User: The target is a helix-turn-helix transcriptional regulator from Hyphomonadaceae, possibly one domain of it: MTRKPDPSVDYQIGQRIRSARIEASMTQSDLGQALGCSSQQIHKYERGSNRVSAGTLFIIAEALGQNLEWFFLDAKKPDAVQFSGSYQIH

The starting binder is a nanobody: QVQLQESGGGLVQPGGSLRLSCAASGDISSFKISGWYRQSPGKQRELVATINSNGRTFHVYSVKGRFTISRENAKNAWYLQMNSLKPEDTGVYYCHAVERGGAKSWGQGTQVTVSS

Predicted structure:
Amino acid sequence: MTRKPDPSVDYQIGQRIRSARIEASMTQSDLGQALGCSSQQIHKYERGSNRVSAGTLFIIAEALGQNLEWFFLDAKKPDAVQFSGSYQIH
Amino acid sequence: QVQLQESGGGLVQPGGSLRLSCAASGDISSFKISGWYRQSPGKQRELVATINSNGRTFHVYSVKGRFTISRENAKNAWYLQMNSLKPEDTGVYYCHAVERGGAKSWGQGTQVTVSS
Repeated sequence: MTRKPDPSVDYQIGQRIRSARIEASMTQSDLGQALGCSSQQIHKYERGSNRVSAGTLFIIAEALGQNLEWFFLDAKKPDAVQFSGSYQIH
Repeated sequence: QVQLQESGGGLVQPGGSLRLSCAASGDISSFKISGWYRQSPGKQRELVATINSNGRTFHVYSVKGRFTISRENAKNAWYLQMNSLKPEDTGVYYCHAVERGGAKSWGQGTQVTVSS
């Protein structure tokens, strides 16, 4: 069974991509050129319509001059996950 | 507040070359993005090229292969080498920086005119 992405997390990452792109004074076309993809693909990432792979997000971070972690700041955490064990796993 | 000053603009014939310099008033090691923009008459300011603190560069398609951005942290400067210039490259060129804390700076601009 394929696990579906959490739409609110993808939406928040997309909004952060948009904010960082605007902060870098780049258009969607500029960022698409930097990533080797279309401006339509950038638009879909920014809306949260397409999931951004970790590798793609790393390249986005480099192009926009951001830490990778910045894209997750203030992201809504999933509800607490109950572990059947008593240990916290890193 | 960091101040940016462009130099190296001028009049050049088609096919010629120019090298633009952007001098910063302070240490640029904290600049996460250094870049060049241009504004042609009657058009909006557009991105030309960027270089990040890791040396990764980006050039828009219209200048890729002809222009090269570079950065010298030790001199608090970055540059735009412009080769094979075309009349469509005419405009005012601005250097731009985004600091790690988010602050943005713009230079005052230097005129580049490519004409016979």

Where do they meet?

Expert: The site covers target I22 to M26, a helical stretch from D30 to L35, and another from I59 to L64 with the loop after it. The binder's K32 forms a salt bridge with target E23, its I33 and F58 rest on largely nonpolar patches, and its Y37, N52, H96 and K104 supply hydrogen bonds. Numbering is sequential along each chain, not an antibody scheme. Every structure and outcome here is computed, with nothing measured in a lab.

User: Each step mutates the incumbent, the best design so far. How does the R56Y variant bind compared with the start?

Expert: It is predicted to bind more tightly and becomes the incumbent. In CDR2, arginine lies against target I59, whereas tyrosine lies against E62 and A63, where a flat ring may fit better. Binder V98 also gains contact with target A24, while binder N54 loses its hydrogen bond to E62.

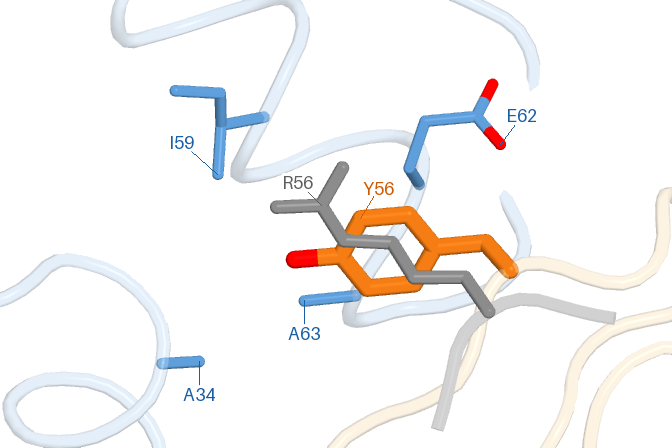
R56Y beside target I59, E62 and A63, with the old side chain gray, the new one orange and the target blue. These views use one predicted model apiece and draw its polar contacts as dashes; only those that persist from model to model count as bonds in the text.

User: Is binding lower or higher after F58Y?

Expert: Far lower, by prediction. Phenylalanine in CDR2 sits against target Q33 and A34, and the variant has no reliable placement. Tyrosine adds only a hydroxyl, so this spot may lack room or a partner for a polar tip.

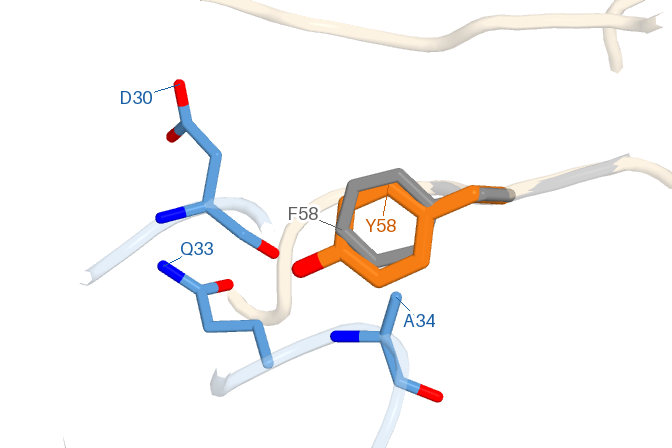
F58Y overlaid on the earlier pose, with target D30, Q33 and A34.

User: Would I33M, N52G and Y56N together disrupt binding?

Expert: Yes, modelled binding is badly disrupted, with no dependable pose. The mutations replace the side chains touching target L64 and G65 (I33), hydrogen bonding to E62 (N52), and covering E62 and A63 (Y56). Their separate effects are unknown.

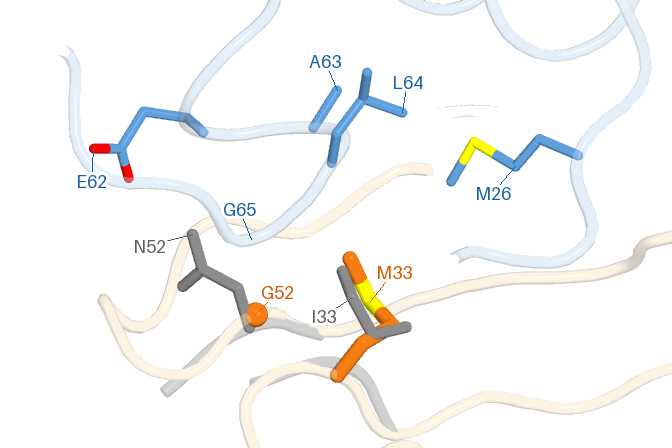
I33M and N52G overlaid on the earlier pose, with target E62, L64 and G65.

User: How does the N54F variant compare with the incumbent?

Expert: It is predicted to bind far more weakly. N54 in CDR2 only grazes target E62, so lost contacts don't explain why the pose becomes uncertain. A bulky ring may crowd the interface or disturb the loop.

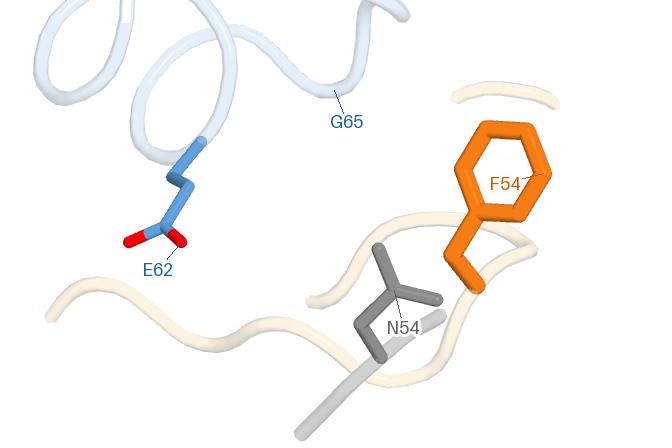
N54F near target E62 and G65.

User: Does binding fall or rise with K32T, Y56R and V98Q?

Expert: Predicted binding falls steeply, and no convincing complex forms. Threonine cannot keep the salt bridge to target E23, arginine reverses the earlier gain, and glutamine puts a polar group where V98 meets target E23 and A24. Any of these could contribute.

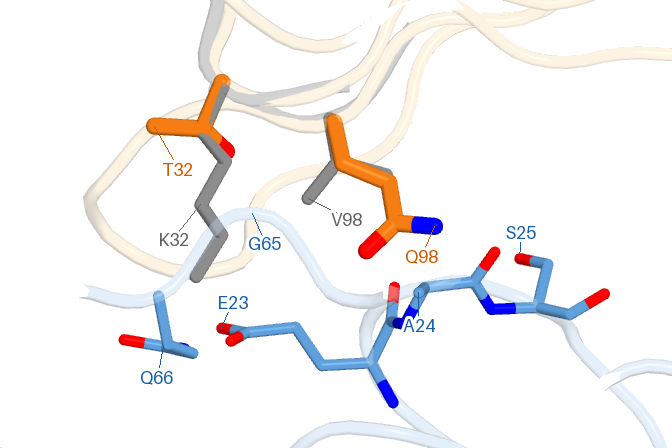
V98Q and K32T overlaid on the earlier pose, with target E23, A24 and G65.

User: Would I33L disrupt binding?

Expert: No, it enhances predicted binding and joins R56Y in the incumbent. Isoleucine in CDR1 touches target L64 and G65, while leucine touches A24 and L64. Binder H96 gains contact with target A24 as V98 loses it, and binder W106 reaches target S25. Moving the branch farther from the backbone may let the hydrophobic side chain settle better.

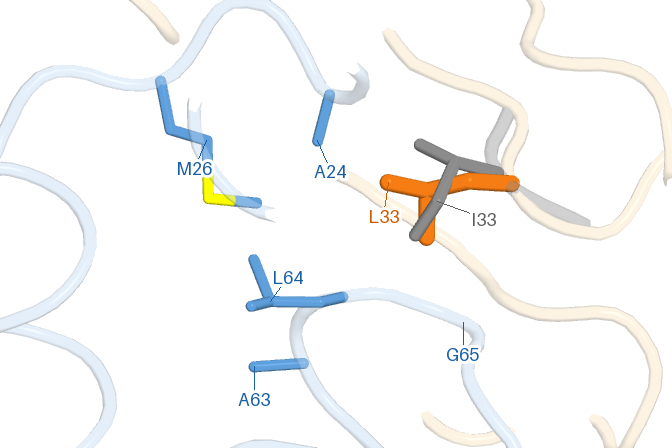
I33L among target A24, L64 and G65.

User: How does the N54S variant bind?

Expert: About as well as the incumbent in the prediction, so it is not kept. Asparagine only brushes target E62, and serine makes no lasting contact. Either small polar residue seems acceptable at this edge.

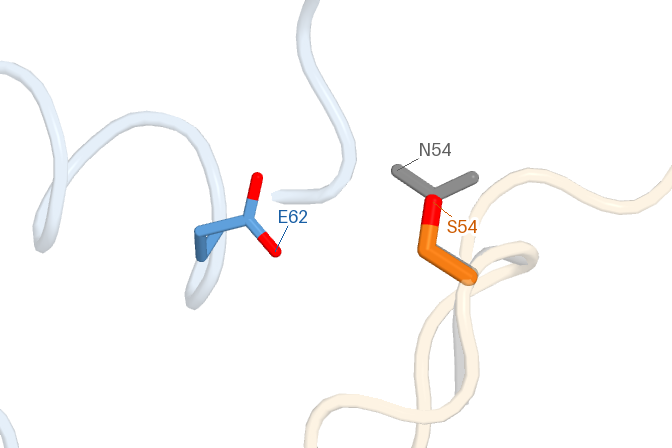
N54S near target E62.

User: Is binding lower or higher when N54S comes with Y56T and G102K?

Expert: Higher, as modelled, and all three enter the incumbent. S54 still has no steady partner. T56 hydrogen bonds to target E62, which tyrosine merely leaned on, and K102 in CDR3 lies against target E23, which glycine hardly reached. A hydroxyl and a positive charge plausibly suit these acidic residues, though this step cannot divide the credit. Binder F58 also leaves target Q33 and gains the hydrophobic L35 and I59.

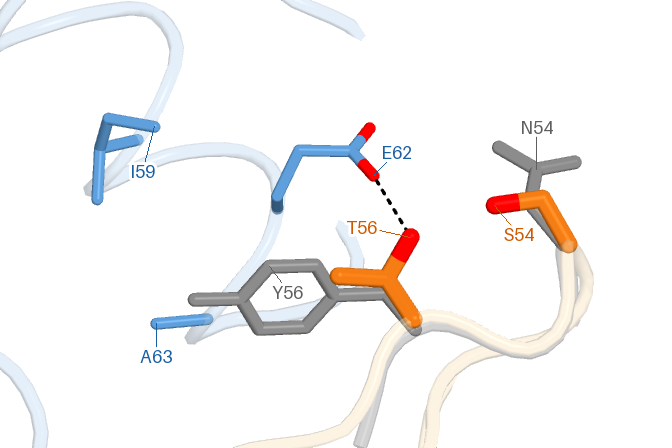
Y56T and N54S beside target I59, E62 and A63.

User: Would T56V disrupt binding?

Expert: Yes, predicted binding weakens, so T56 stays. Valine has nearly the same shape and still touches target E62, but cannot hydrogen bond to it, which suggests that threonine's hydroxyl matters. Binder F58 also loses its contacts with target L35 and I59.

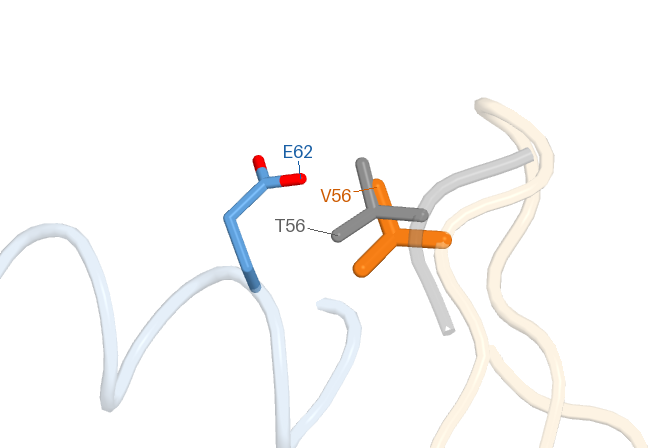
T56V beside target E62.

User: How does the L33V variant compare?

Expert: It is expected to bind far more weakly, with no trustworthy pose. Leucine rests on target L64. Valine is shorter than both leucine and the original isoleucine, so it may fail to fill that space.

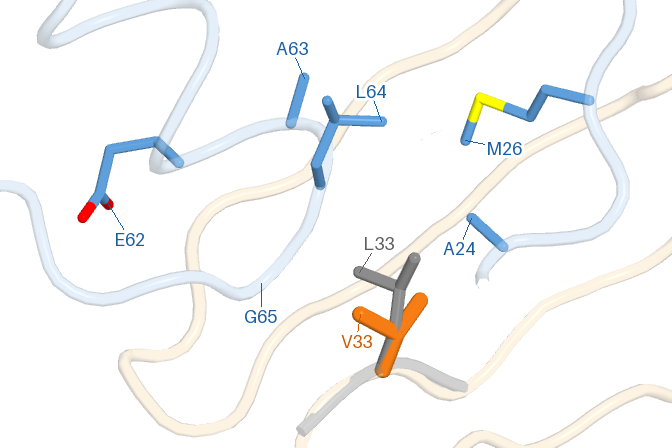
L33V overlaid on the earlier pose, with target A24, M26 and L64.

User: Does binding go down or up with L33R, N52H and F58L?

Expert: Far down in the prediction, which leaves the binder's position unresolved. Arginine brings charge to the contact with target L64, histidine replaces the amide bonded to target E62, and leucine removes the ring spanning target A34, L35 and I59. No single mutation can be blamed.

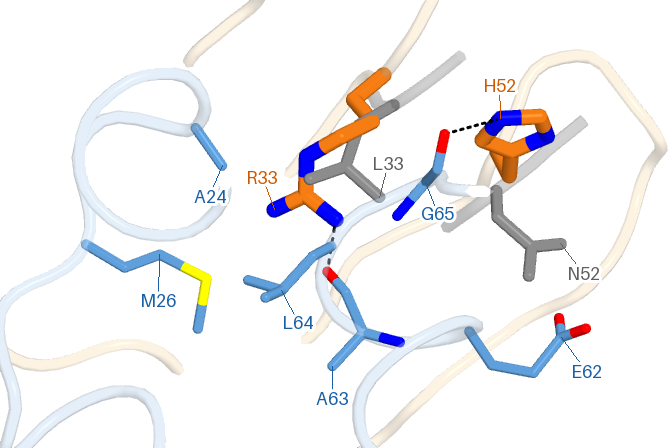
L33R and N52H near target E62, A63 and L64.

User: Would K104R disrupt binding?

Expert: Yes, severely, according to the prediction. Lysine in CDR3 hydrogen bonds to the backbone of target I22, and the variant finds no settled pose. The charge is unchanged, so arginine's larger, flatter tip may be the difficulty.

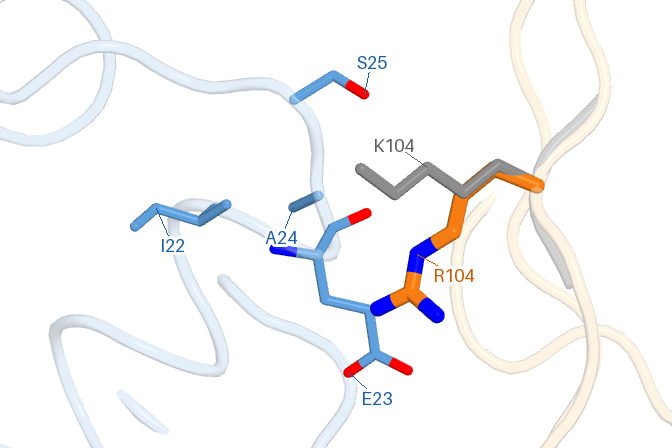
K104R overlaid on the earlier pose, with target I22 to S25.

User: How does a variant with K32Y, T56R and K102G bind?

Expert: Much more weakly than the incumbent, as computed, and without a credible pose. It gives up both lysines at target E23 and the hydroxyl at target E62. Poorer pairing with those glutamates is a possible cause, but the effects are entangled.

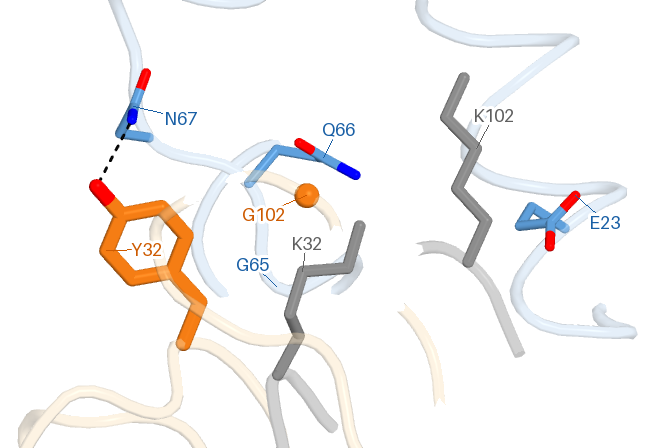
K32Y and K102G near target E23, G65 and Q66.

User: Is binding lower or higher after L33P, H59R and V98L?

Expert: Predicted binding is much lower, and the new contacts are uncertain. In the incumbent, L33 meets target L64, V98 meets target E23, and H59 only skims target Q33 and A34. Proline could distort CDR1, although the other mutations may also matter.

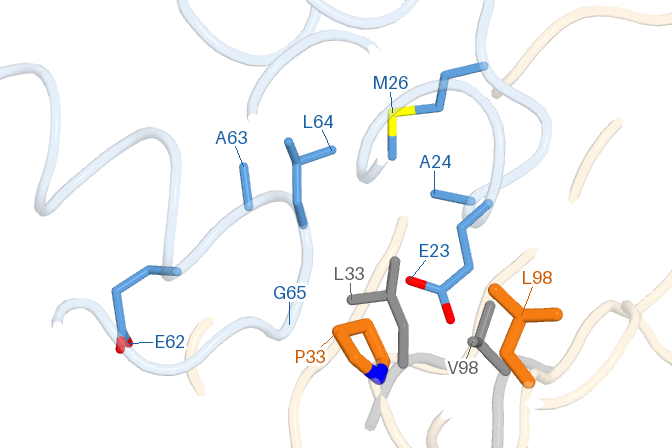
L33P and V98L overlaid on the earlier pose, with target E23, A24 and L64.

User: Would K32H, L33Y and T50R disrupt binding?

Expert: Yes, a large loss is predicted, with no clear docking position. Mostly neutral histidine is a poor substitute in the salt bridge to target E23. Tyrosine adds bulk at target L64, as does arginine where T50 scarcely reaches target M26 and A63. Lost charge and crowding are both plausible.

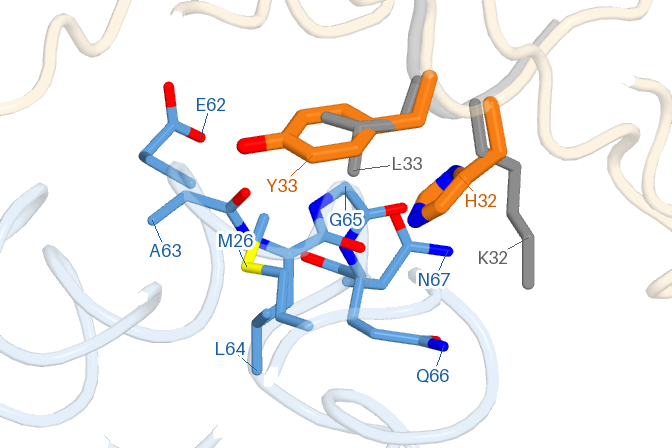
L33Y and K32H overlaid on the earlier pose, with target M26, L64 and G65.

User: How does the K104Q variant compare with the incumbent?

Expert: It is predicted to bind more weakly. Glutamine trades the hydrogen bond to target I22's backbone for bonds to S25 and the backbone of E23. The contacts alone don't explain the loss, but lysine's reach or its charge near E23 may help.

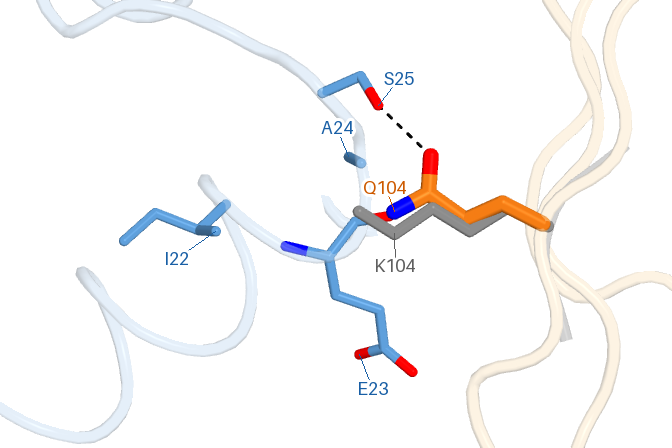
K104Q beside target I22, E23 and S25.

User: Does binding fall or rise with K32Q, V98H and K104N?

Expert: It falls sharply in the prediction, and no reliable complex emerges. K32 and V98 both contact target E23, while K104 bonds to neighbouring I22. Removing two positive charges and adding a ring there may spoil the fit, though none is tested alone.

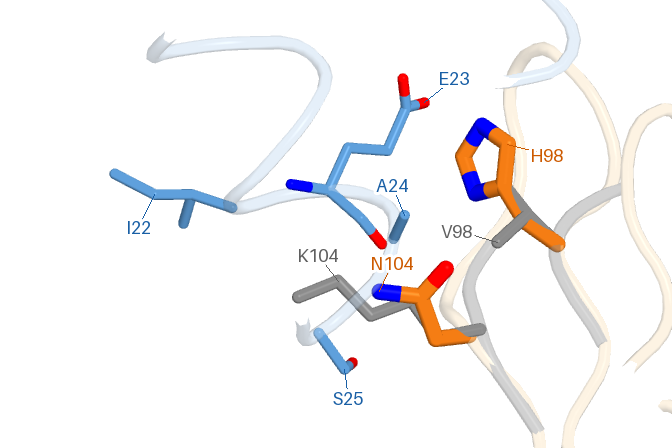
K104N and V98H overlaid on the earlier pose, with target I22 to S25.

User: Would F58P disrupt binding?

Expert: Yes, modelled binding is weaker. Proline keeps contact with target A34 and A63 but loses L35, I59 and E62, and binder V60 parts from target Q33. The smaller ring probably covers too little of the patch.

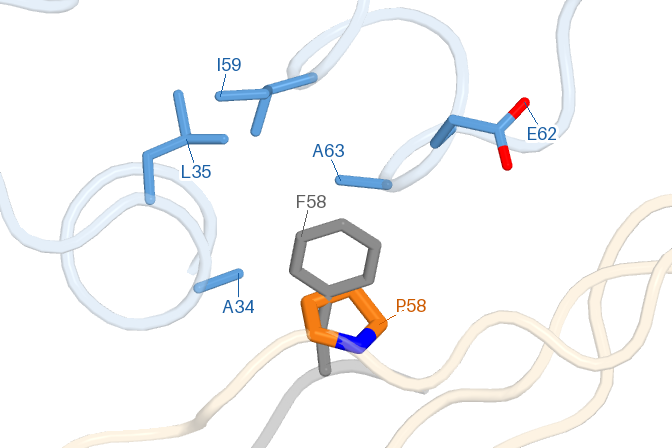
F58P among target A34, L35, I59, E62 and A63.

User: Which design is best overall?

Expert: The incumbent carrying I33L, N54S, R56T and G102K relative to the start. It is predicted to bind far better than the starting nanobody, with a confidently modelled interface.

Its sequence is: QVQLQESGGGLVQPGGSLRLSCAASGDISSFKLSGWYRQSPGKQRELVATINSSGTTFHVYSVKGRFTISRENAKNAWYLQMNSLKPEDTGVYYCHAVERGKAKSWGQGTQVTVSS

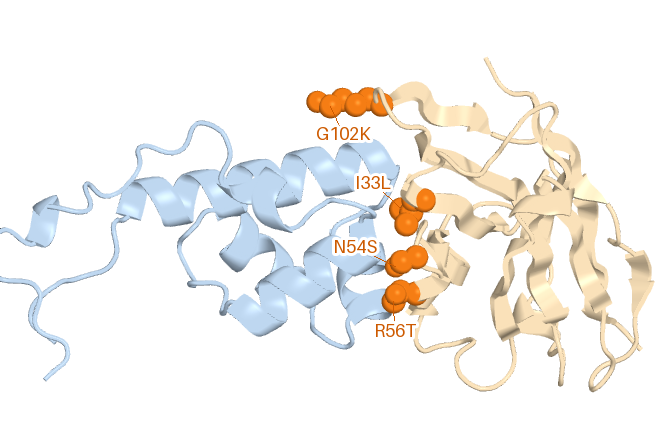
The whole final complex, with the target pale blue, the binder pale orange and the side chains changed from the start as orange spheres.

User: What does this target want from a binder?

Expert: The predictions favor closely fitted hydrophobic side chains surrounded by polar contacts. At binder position 33, against target L64, leucine does better than isoleucine and far better than valine. At 58, they favor phenylalanine across target A34, L35, I59 and A63.

Around target E62, they favor compact hydrogen bond donors, N52 and T56, with a small polar residue at 54. Around target I22 and E23, the preferred design has lysines at 32, 102 and 104, plus V98. Single mutations support T56 and K104, whereas K32, N52, V98 and K102 change only in combinations, so their roles are less certain. Binder Y37, L47, V60, H96 and W106 complete the interface but are never varied.

The predictions argue against a bulky ring at 54, a shorter side chain at 33 or 58, and removing threonine's hydroxyl at 56 or the charge at 104. They also advise caution with seemingly conservative swaps, since F58Y, L33V and K104R each bring a large predicted loss.